Side-chain edits in a minibinder against an SRPBCC family protein

A helical surface that carries leucines, prolines and a valine beside a cluster of arginines poses a double problem: a binder must shield nonpolar side chains from water while accommodating positive charge next to them. Here that surface belonged to an SRPBCC family protein from Actinomycetota, and the binder was a 70-residue minibinder. All structures and binding outcomes were computed, with none measured by experiment.

Target sequence: MQPVTVSIDVPQTPEQVYDFLDVMAHHERFTDHYLTDWRYNGPDHGKGSSATVTAALGGTKTEVTIEVVEVDAPRRIMERNVSAAGRRLAHGTYTIEPLPDGGRRVAFTYSWVRAPLPDRLLAPVVRATMRRANRTVMQRLATELARYAAS

Starting binder: SKEEIKEFKDASDQMLKNIREEMAKVAKQAEEAEDPEPPLKLLADLKKLYPQAQAGKKAAIKQLEEEAAQ

Predicted complex (target, then binder):
């Protein structure tokens, strides 16, 4: 399945963006349109921080475990997402790249590592549904970053 | 939005094409298999899936169009 990438441009510094994203509990604030029932495990931030959530996409609900497995401050955070009793494995990668005007492009790439056959047959619709949900994630992230930077 | 509706129409058309292509592939596997029962069962499941996917496309596009009109 081809990965899905969404992005948004923000005026904050790379450290402001990264420091906000690096705290697992902050993610609830900008993903609650489809992720609920957050249960946190491990450290509060950085590699090894983790959460189990209920994901509601396309009229279905699935339990997902999210764990930060790689970090490269202040440019990149990669999460591993496991669901469907291990049959679905994906990476969610935040990247923070400079813009010519001094702001940052924050991108989120969702990449399938393992997908069950139904996901692969329905891939165009699965990808479109994920892209719609993740566009909203980026819009809400930008709002939360503005609040974070002002505090 | 109008872009989201176009995206779902295109995605749904590609999904329906994927299912048609899989049915053709599995039908060929059934013709060539030493034991055709597993591919014939999969083919029957795909034949049931296709009209459900067509109805799902119609319903999802209708809902997106209603959301865009609000």

Each mutant was compared with the baseline, the best design up to that point. The first baseline was the starting binder, which could not be placed reliably on the target, so its contacts were unknown.

The first mutant, Ala11Ile/Leu46Phe, enlarged a nonpolar side chain on each of binder helices 1 and 2. It ranked worse. Its placement was also uncertain, leaving no contacts to explain the loss.

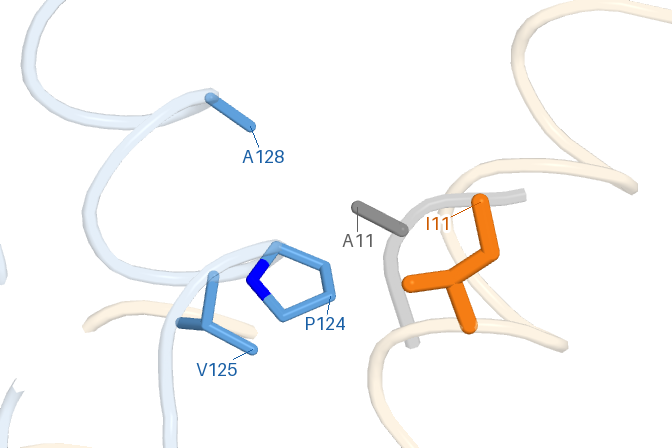
Ala11Ile near target Pro124, Val125 and Ala128, with the old side chain gray, the new one orange and target residues blue. Only one of the repeated predictions is pictured each time, with dashes for its possible hydrogen bonds; the text counts only contacts that most of the models share.

Leu46Glu put an acid in place of a leucine on binder helix 2. This mutant was a poorer predicted binder. No reliable complex emerged to show why.

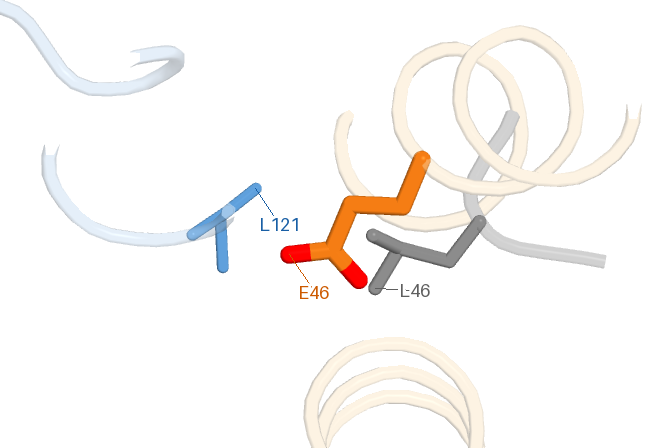
Leu46Glu with target Leu121.

On binder helix 1, Glu7Tyr exchanged a negative charge for an aromatic ring. The result was inferior by the score, and its interface remained undefined.

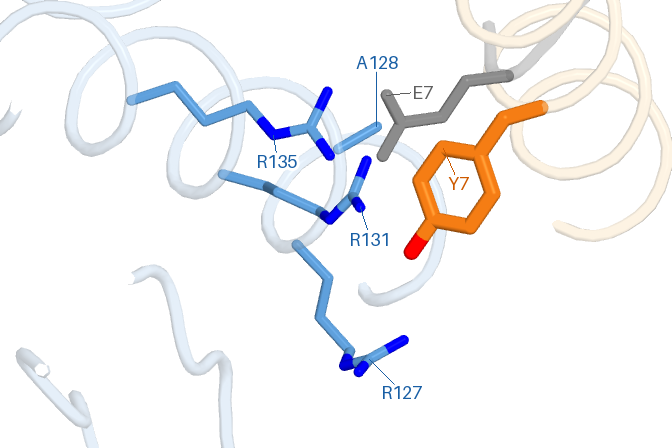
Glu7Tyr with target Arg127, Ala128, Arg131 and Arg135.

Gln14Phe replaced a polar amide on the same helix with a nonpolar ring. The mutant was predicted to bind worse, again without trustworthy contacts.

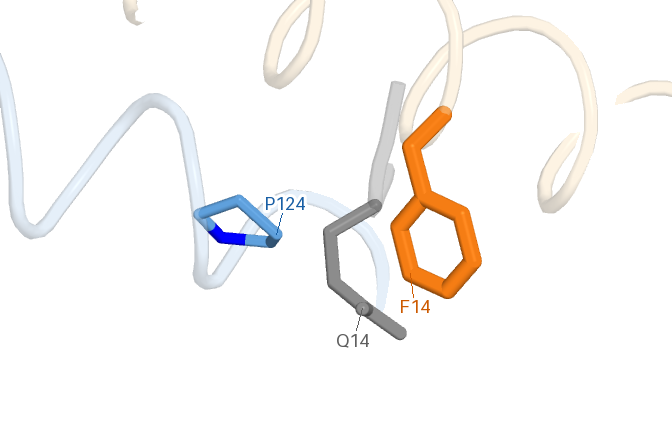
Gln14Phe with target Pro124.

Farther along that helix, Glu22Ile traded an acid for a branched hydrocarbon. By the model, this design was less likely to bind. It too lacked a dependable placement.

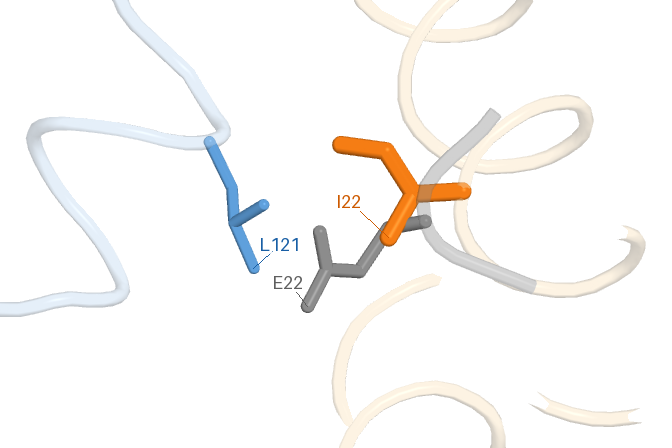
Glu22Ile with target Leu121.

Phe8Ile/Met15Trp removed one ring from binder helix 1 and added a larger one two turns away. The pair ranked worse. With the complex unresolved, neither edit could be singled out.

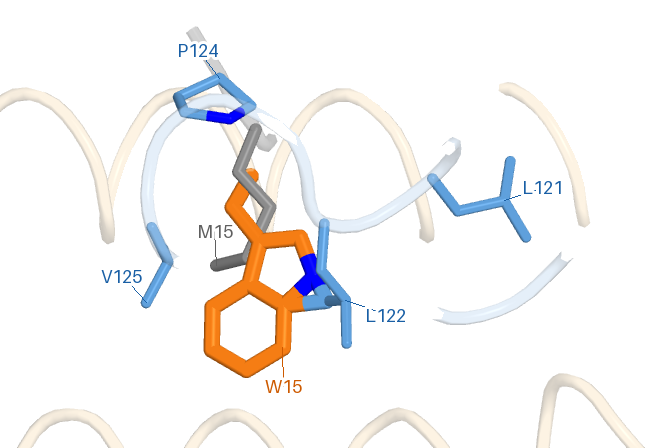
Met15Trp with target Leu121, Leu122, Pro124 and Val125.

Met15Phe/Glu22Pro introduced a ring and a proline into that helix, giving a poorer predicted binder. Proline can disrupt a helix, but no reliable structure supported that explanation.

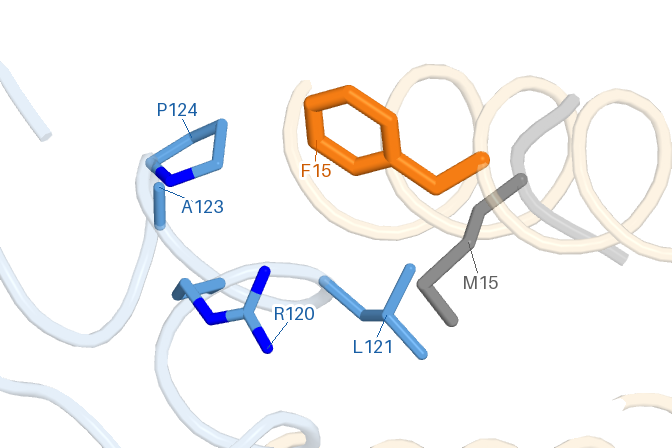
Met15Phe with target Arg120, Leu121, Ala123 and Pro124, the old binder superimposed on the new pose.

Ser12Tyr, still on the starting binder, replaced a small hydroxyl side chain on helix 1 with a phenol. It was predicted to bind far better and became the baseline. The complex was now well defined, with binder Tyr12 resting against target Val125. The ring probably reached nonpolar surface that serine could not, helping to seat the helix.

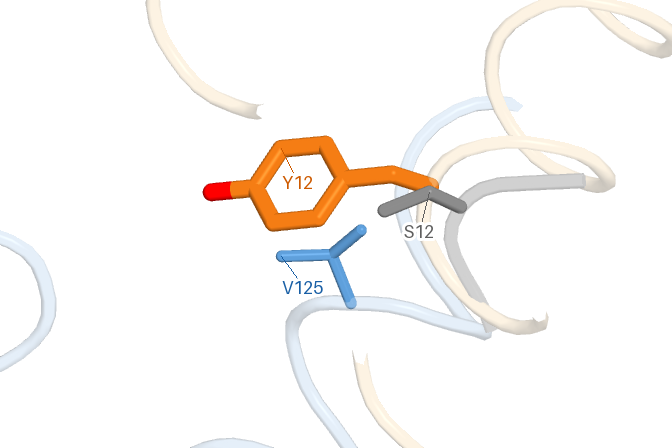
Ser12Tyr with target Val125.

Glu7Asp/Phe8Leu shrank two binder residues. Glu7 had lain against target Ala128 and formed salt bridges with Arg131 and Arg135, while Phe8 had covered target Ala128, Thr129 and Arg132. The mutant ranked far worse and could no longer be placed reliably. Since charge and nonpolar character were conserved, reach or shape probably mattered at one or both positions.

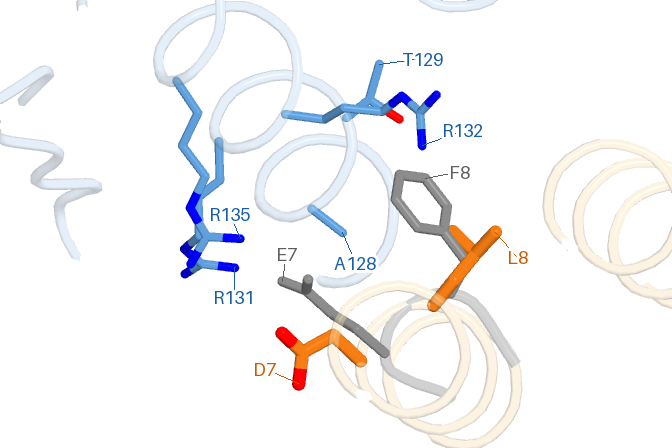
Glu7Asp/Phe8Leu with target Ala128, Thr129, Arg131, Arg132 and Arg135.

Glu7Arg reversed the binder charge that had paired with target Arg131 and Arg135. It was inferior by the score. Arg7 sat close to target Arg135, and although binder Asn18 gained a hydrogen bond to the backbone of target Leu121, repulsion and the lost salt bridges apparently outweighed it.

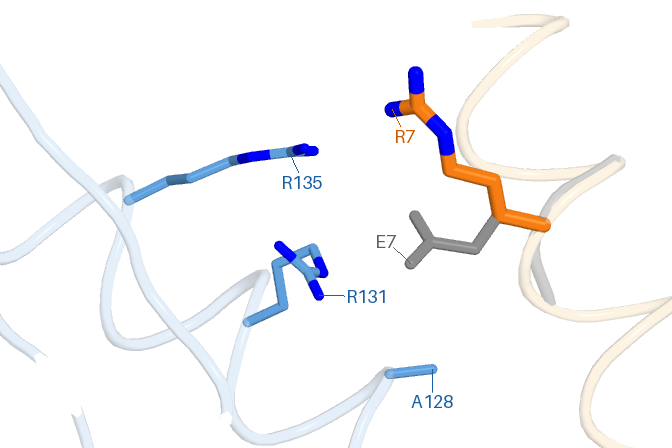
Glu7Arg with target Ala128, Arg131 and Arg135.

Glu7His/Ile19Met altered the same bridging glutamate along with binder Ile19, which had only grazed target Leu121. The model made this mutant far less likely to bind. Its interface became uncertain, plausibly because histidine could not replace the acid, though Met19 may have contributed.

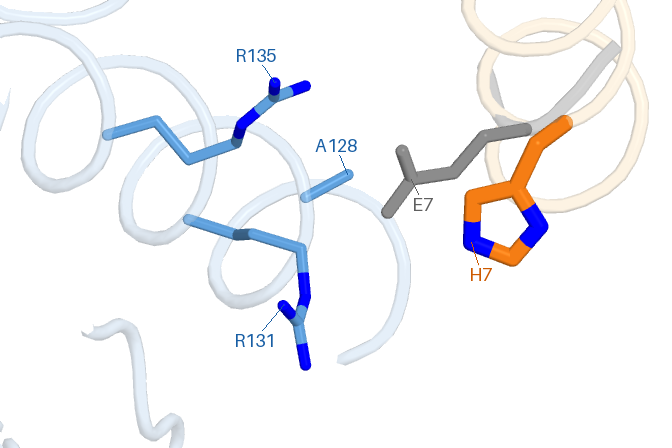
Glu7His with target Ala128, Arg131 and Arg135.

Glu7Arg/Ala11His combined the charge reversal with an edit at binder Ala11, which had nestled against target Pro124 and Val125. This was a far poorer predicted binder, with no dependable placement. Because Glu7Arg alone had cost less and preserved a defined complex, histidine was probably too large or too polar for the alanine's place.

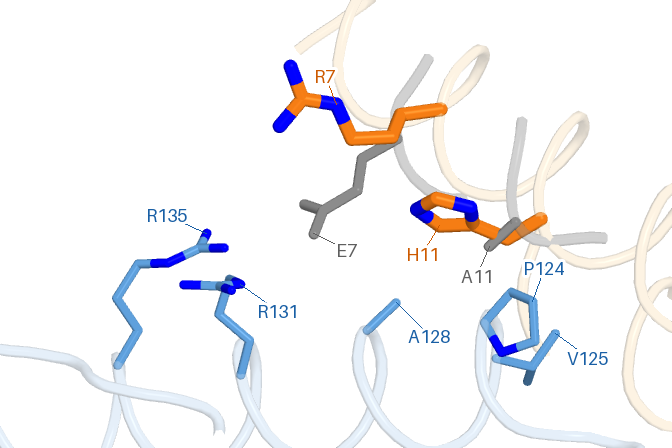
Glu7Arg/Ala11His with target Pro124, Val125, Ala128, Arg131 and Arg135.

Ala11Val/Gln14Asn changed two binder residues that had met target Pro124, the alanine also touching Val125. The mutant ranked far worse, and its contacts could not be assigned. Crowding by valine, the shorter reach of asparagine or the lower helix propensity of both could have been responsible.

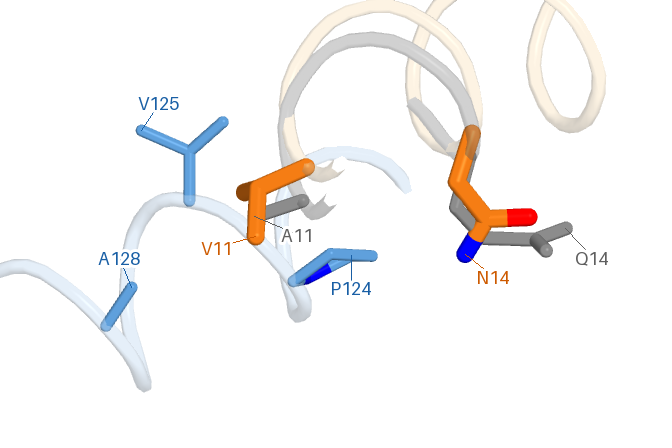
Ala11Val/Gln14Asn with target Pro124, Val125 and Ala128.

Tyr12Ile/Leu46Glu replaced the binder ring lying on target Val125 and a leucine that had brushed target Leu121. It was predicted to bind far worse, and the defined interface disappeared. Losing the ring was a likely cause, but Leu46Glu had also been unfavorable alone in the starting binder.

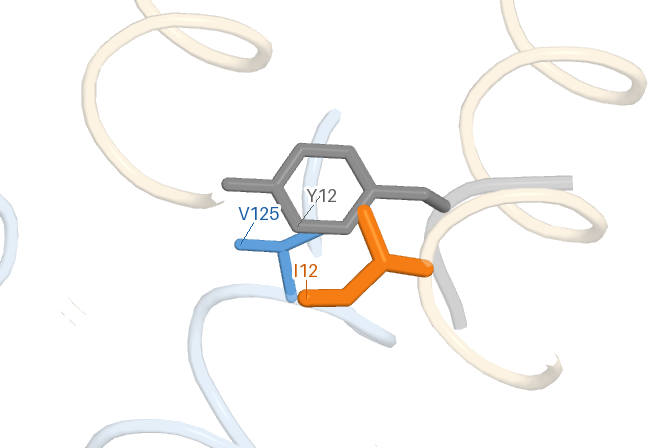
Tyr12Ile with target Val125.

Asp10Glu/Met15Gly lengthened a binder acid with no persistent target contact and removed a side chain that had rested on target Leu122 and Val125. Far superior by the score, this mutant became the baseline, retaining Tyr12. Glu10 still had no steady partner, and Gly15 only skimmed target Leu121 and Leu122. Elsewhere, binder Asn18 gained a hydrogen bond to the backbone of target Leu121, and binder Ile19 and Leu49 settled onto target Leu122 and Pro118, respectively, while Glu7 lost its bridge to target Arg135. Removing methionine may have let both helices approach the nonpolar patch, although the two edits were never separated.

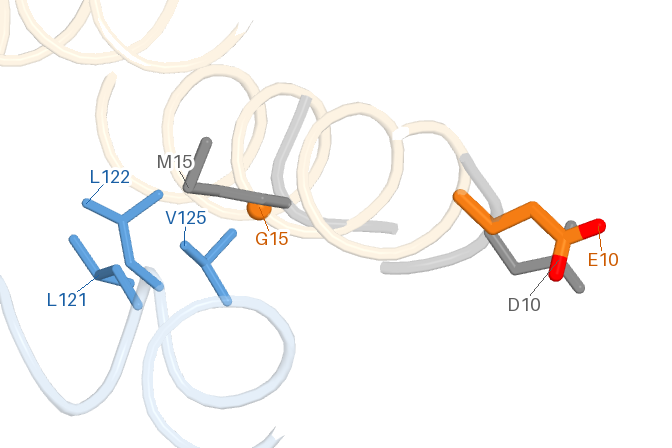
Asp10Glu/Met15Gly with target Leu121, Leu122 and Val125.

Phe8Trp/Tyr12His exchanged both binder rings, the first having touched target Ala128, Thr129 and Arg132 and the second Val125. The mutant ranked worse. His12 still met Val125, but Trp8 and binder Leu64 lacked contact with Arg132, and binder Glu7 parted from target Ala128 and Arg131. The new rings may have displaced this end of the binder from the arginines.

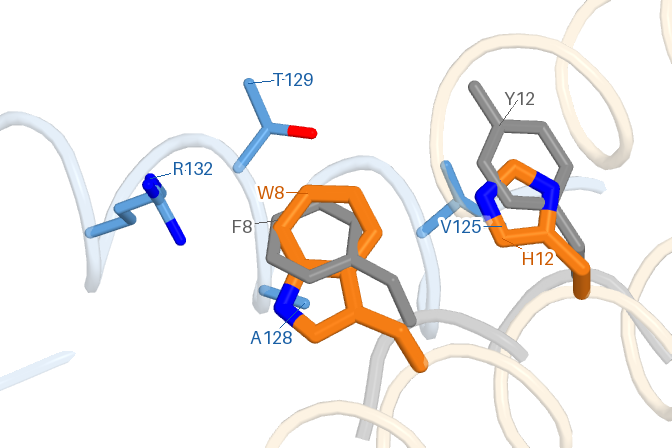
Phe8Trp/Tyr12His with target Val125, Ala128, Thr129 and Arg132.

Glu7Leu/Ala11Pro replaced the binder acid that had engaged target Ala128 and Arg131 and the alanine beside target Pro124 and Val125. Binding was far less likely, by the model. Leu7 made no lasting contact, whereas Pro11 kept the alanine's partners and added Ala128. The missing salt bridge, helix strain from proline, or both probably outweighed that addition.

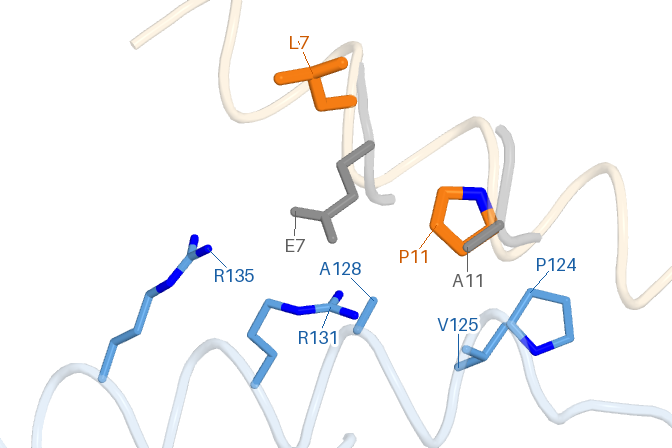
Glu7Leu/Ala11Pro with target Pro124, Val125, Ala128, Arg131 and Arg135.

Phe8Thr/Tyr12Gln put smaller polar residues in place of the binder rings covering target Val125, Ala128, Thr129 and Arg132. It was a poorer predicted binder. Gln12 still reached Val125, but Thr8 had no steady partner, binder Glu7 lost Ala128 and Arg131, and binder Ala11 lost Val125. One or both rings thus seemed to support neighboring contacts as well as their own.

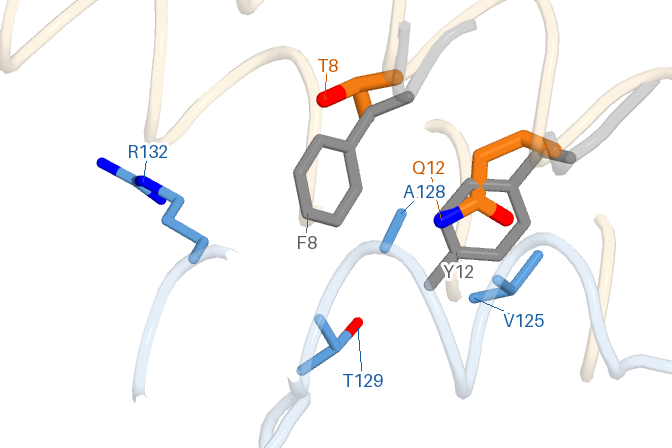
Phe8Thr/Tyr12Gln with target Val125, Ala128, Thr129 and Arg132.

Gly15Ala/Glu67Ala added a methyl group where the binder had skimmed target Leu121 and Leu122, and removed a helix 2 acid paired with target Arg132. The mutant ranked about the same, and the baseline was kept. Ala15 met target Leu122 and binder Leu42 reached target Leu117, but the salt bridge was gone, and binder Ile19 and Ala53 left Leu122. These gains and losses may have cancelled, or each may have mattered little.

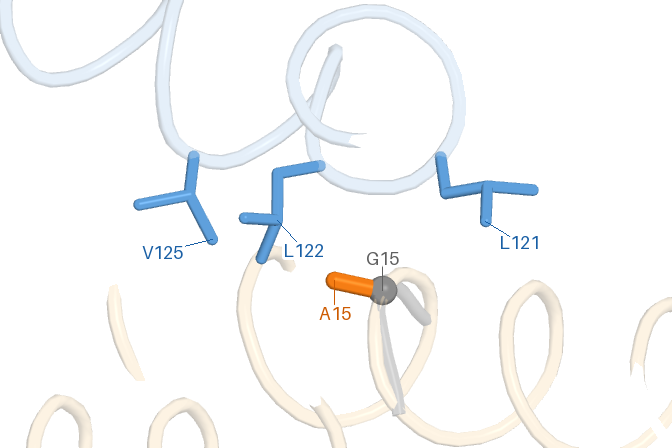
Gly15Ala with target Leu121, Leu122 and Val125.

The best design overall carried Asp10Glu/Ser12Tyr/Met15Gly and was predicted to bind far better than the starting binder, through a confidently modelled interface.

Final binder: SKEEIKEFKEAYDQGLKNIREEMAKVAKQAEEAEDPEPPLKLLADLKKLYPQAQAGKKAAIKQLEEEAAQ

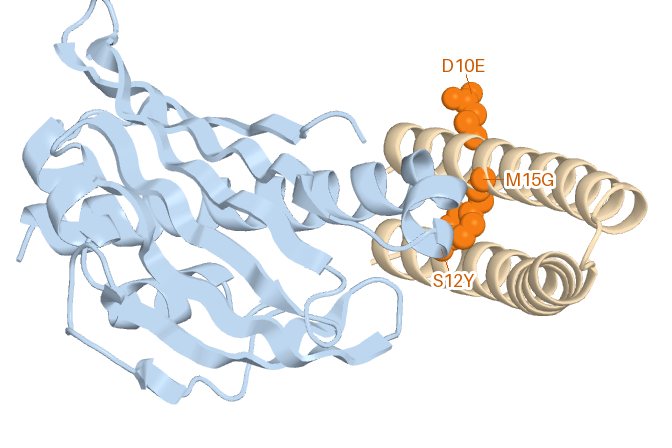
The final complex, with the target pale blue, the binder pale orange and side chains that differ from the start as orange spheres.

The predictions favored a binder whose first helix matched the target's nonpolar patch in shape and met its arginines with acids. At the center, they favored aromatic Tyr12 on target Val125, Phe8 across target Ala128, Thr129 and Arg132, and small Ala11 against target Pro124 and Val125, with binder Gln14 also on Pro124. A small residue appeared to suit binder position 15, either glycine or possibly alanine. Around it, binder Asn18 hydrogen-bonded to the backbone of target Leu121, and binder Ile19, Glu22, Leu49 and Ala53 together covered target Pro118, Leu121 and Leu122. At the charged end, glutamate was favored at binder position 7, opposite target Arg131. Binder Glu4 and Glu67 paired with target Arg132, and Leu64 lay against it, though the need for these three was not established.

The predictions disfavored a positive charge at binder position 7, and every other mutant lacking that glutamate also ranked worse. So did mutants that enlarged Ala11, placed an aromatic ring at position 15, or replaced Phe8 or Tyr12, although those edits always came with a second one. Added nonpolar bulk was not favored in general, and its one clear benefit came from the tyrosine facing target Val125.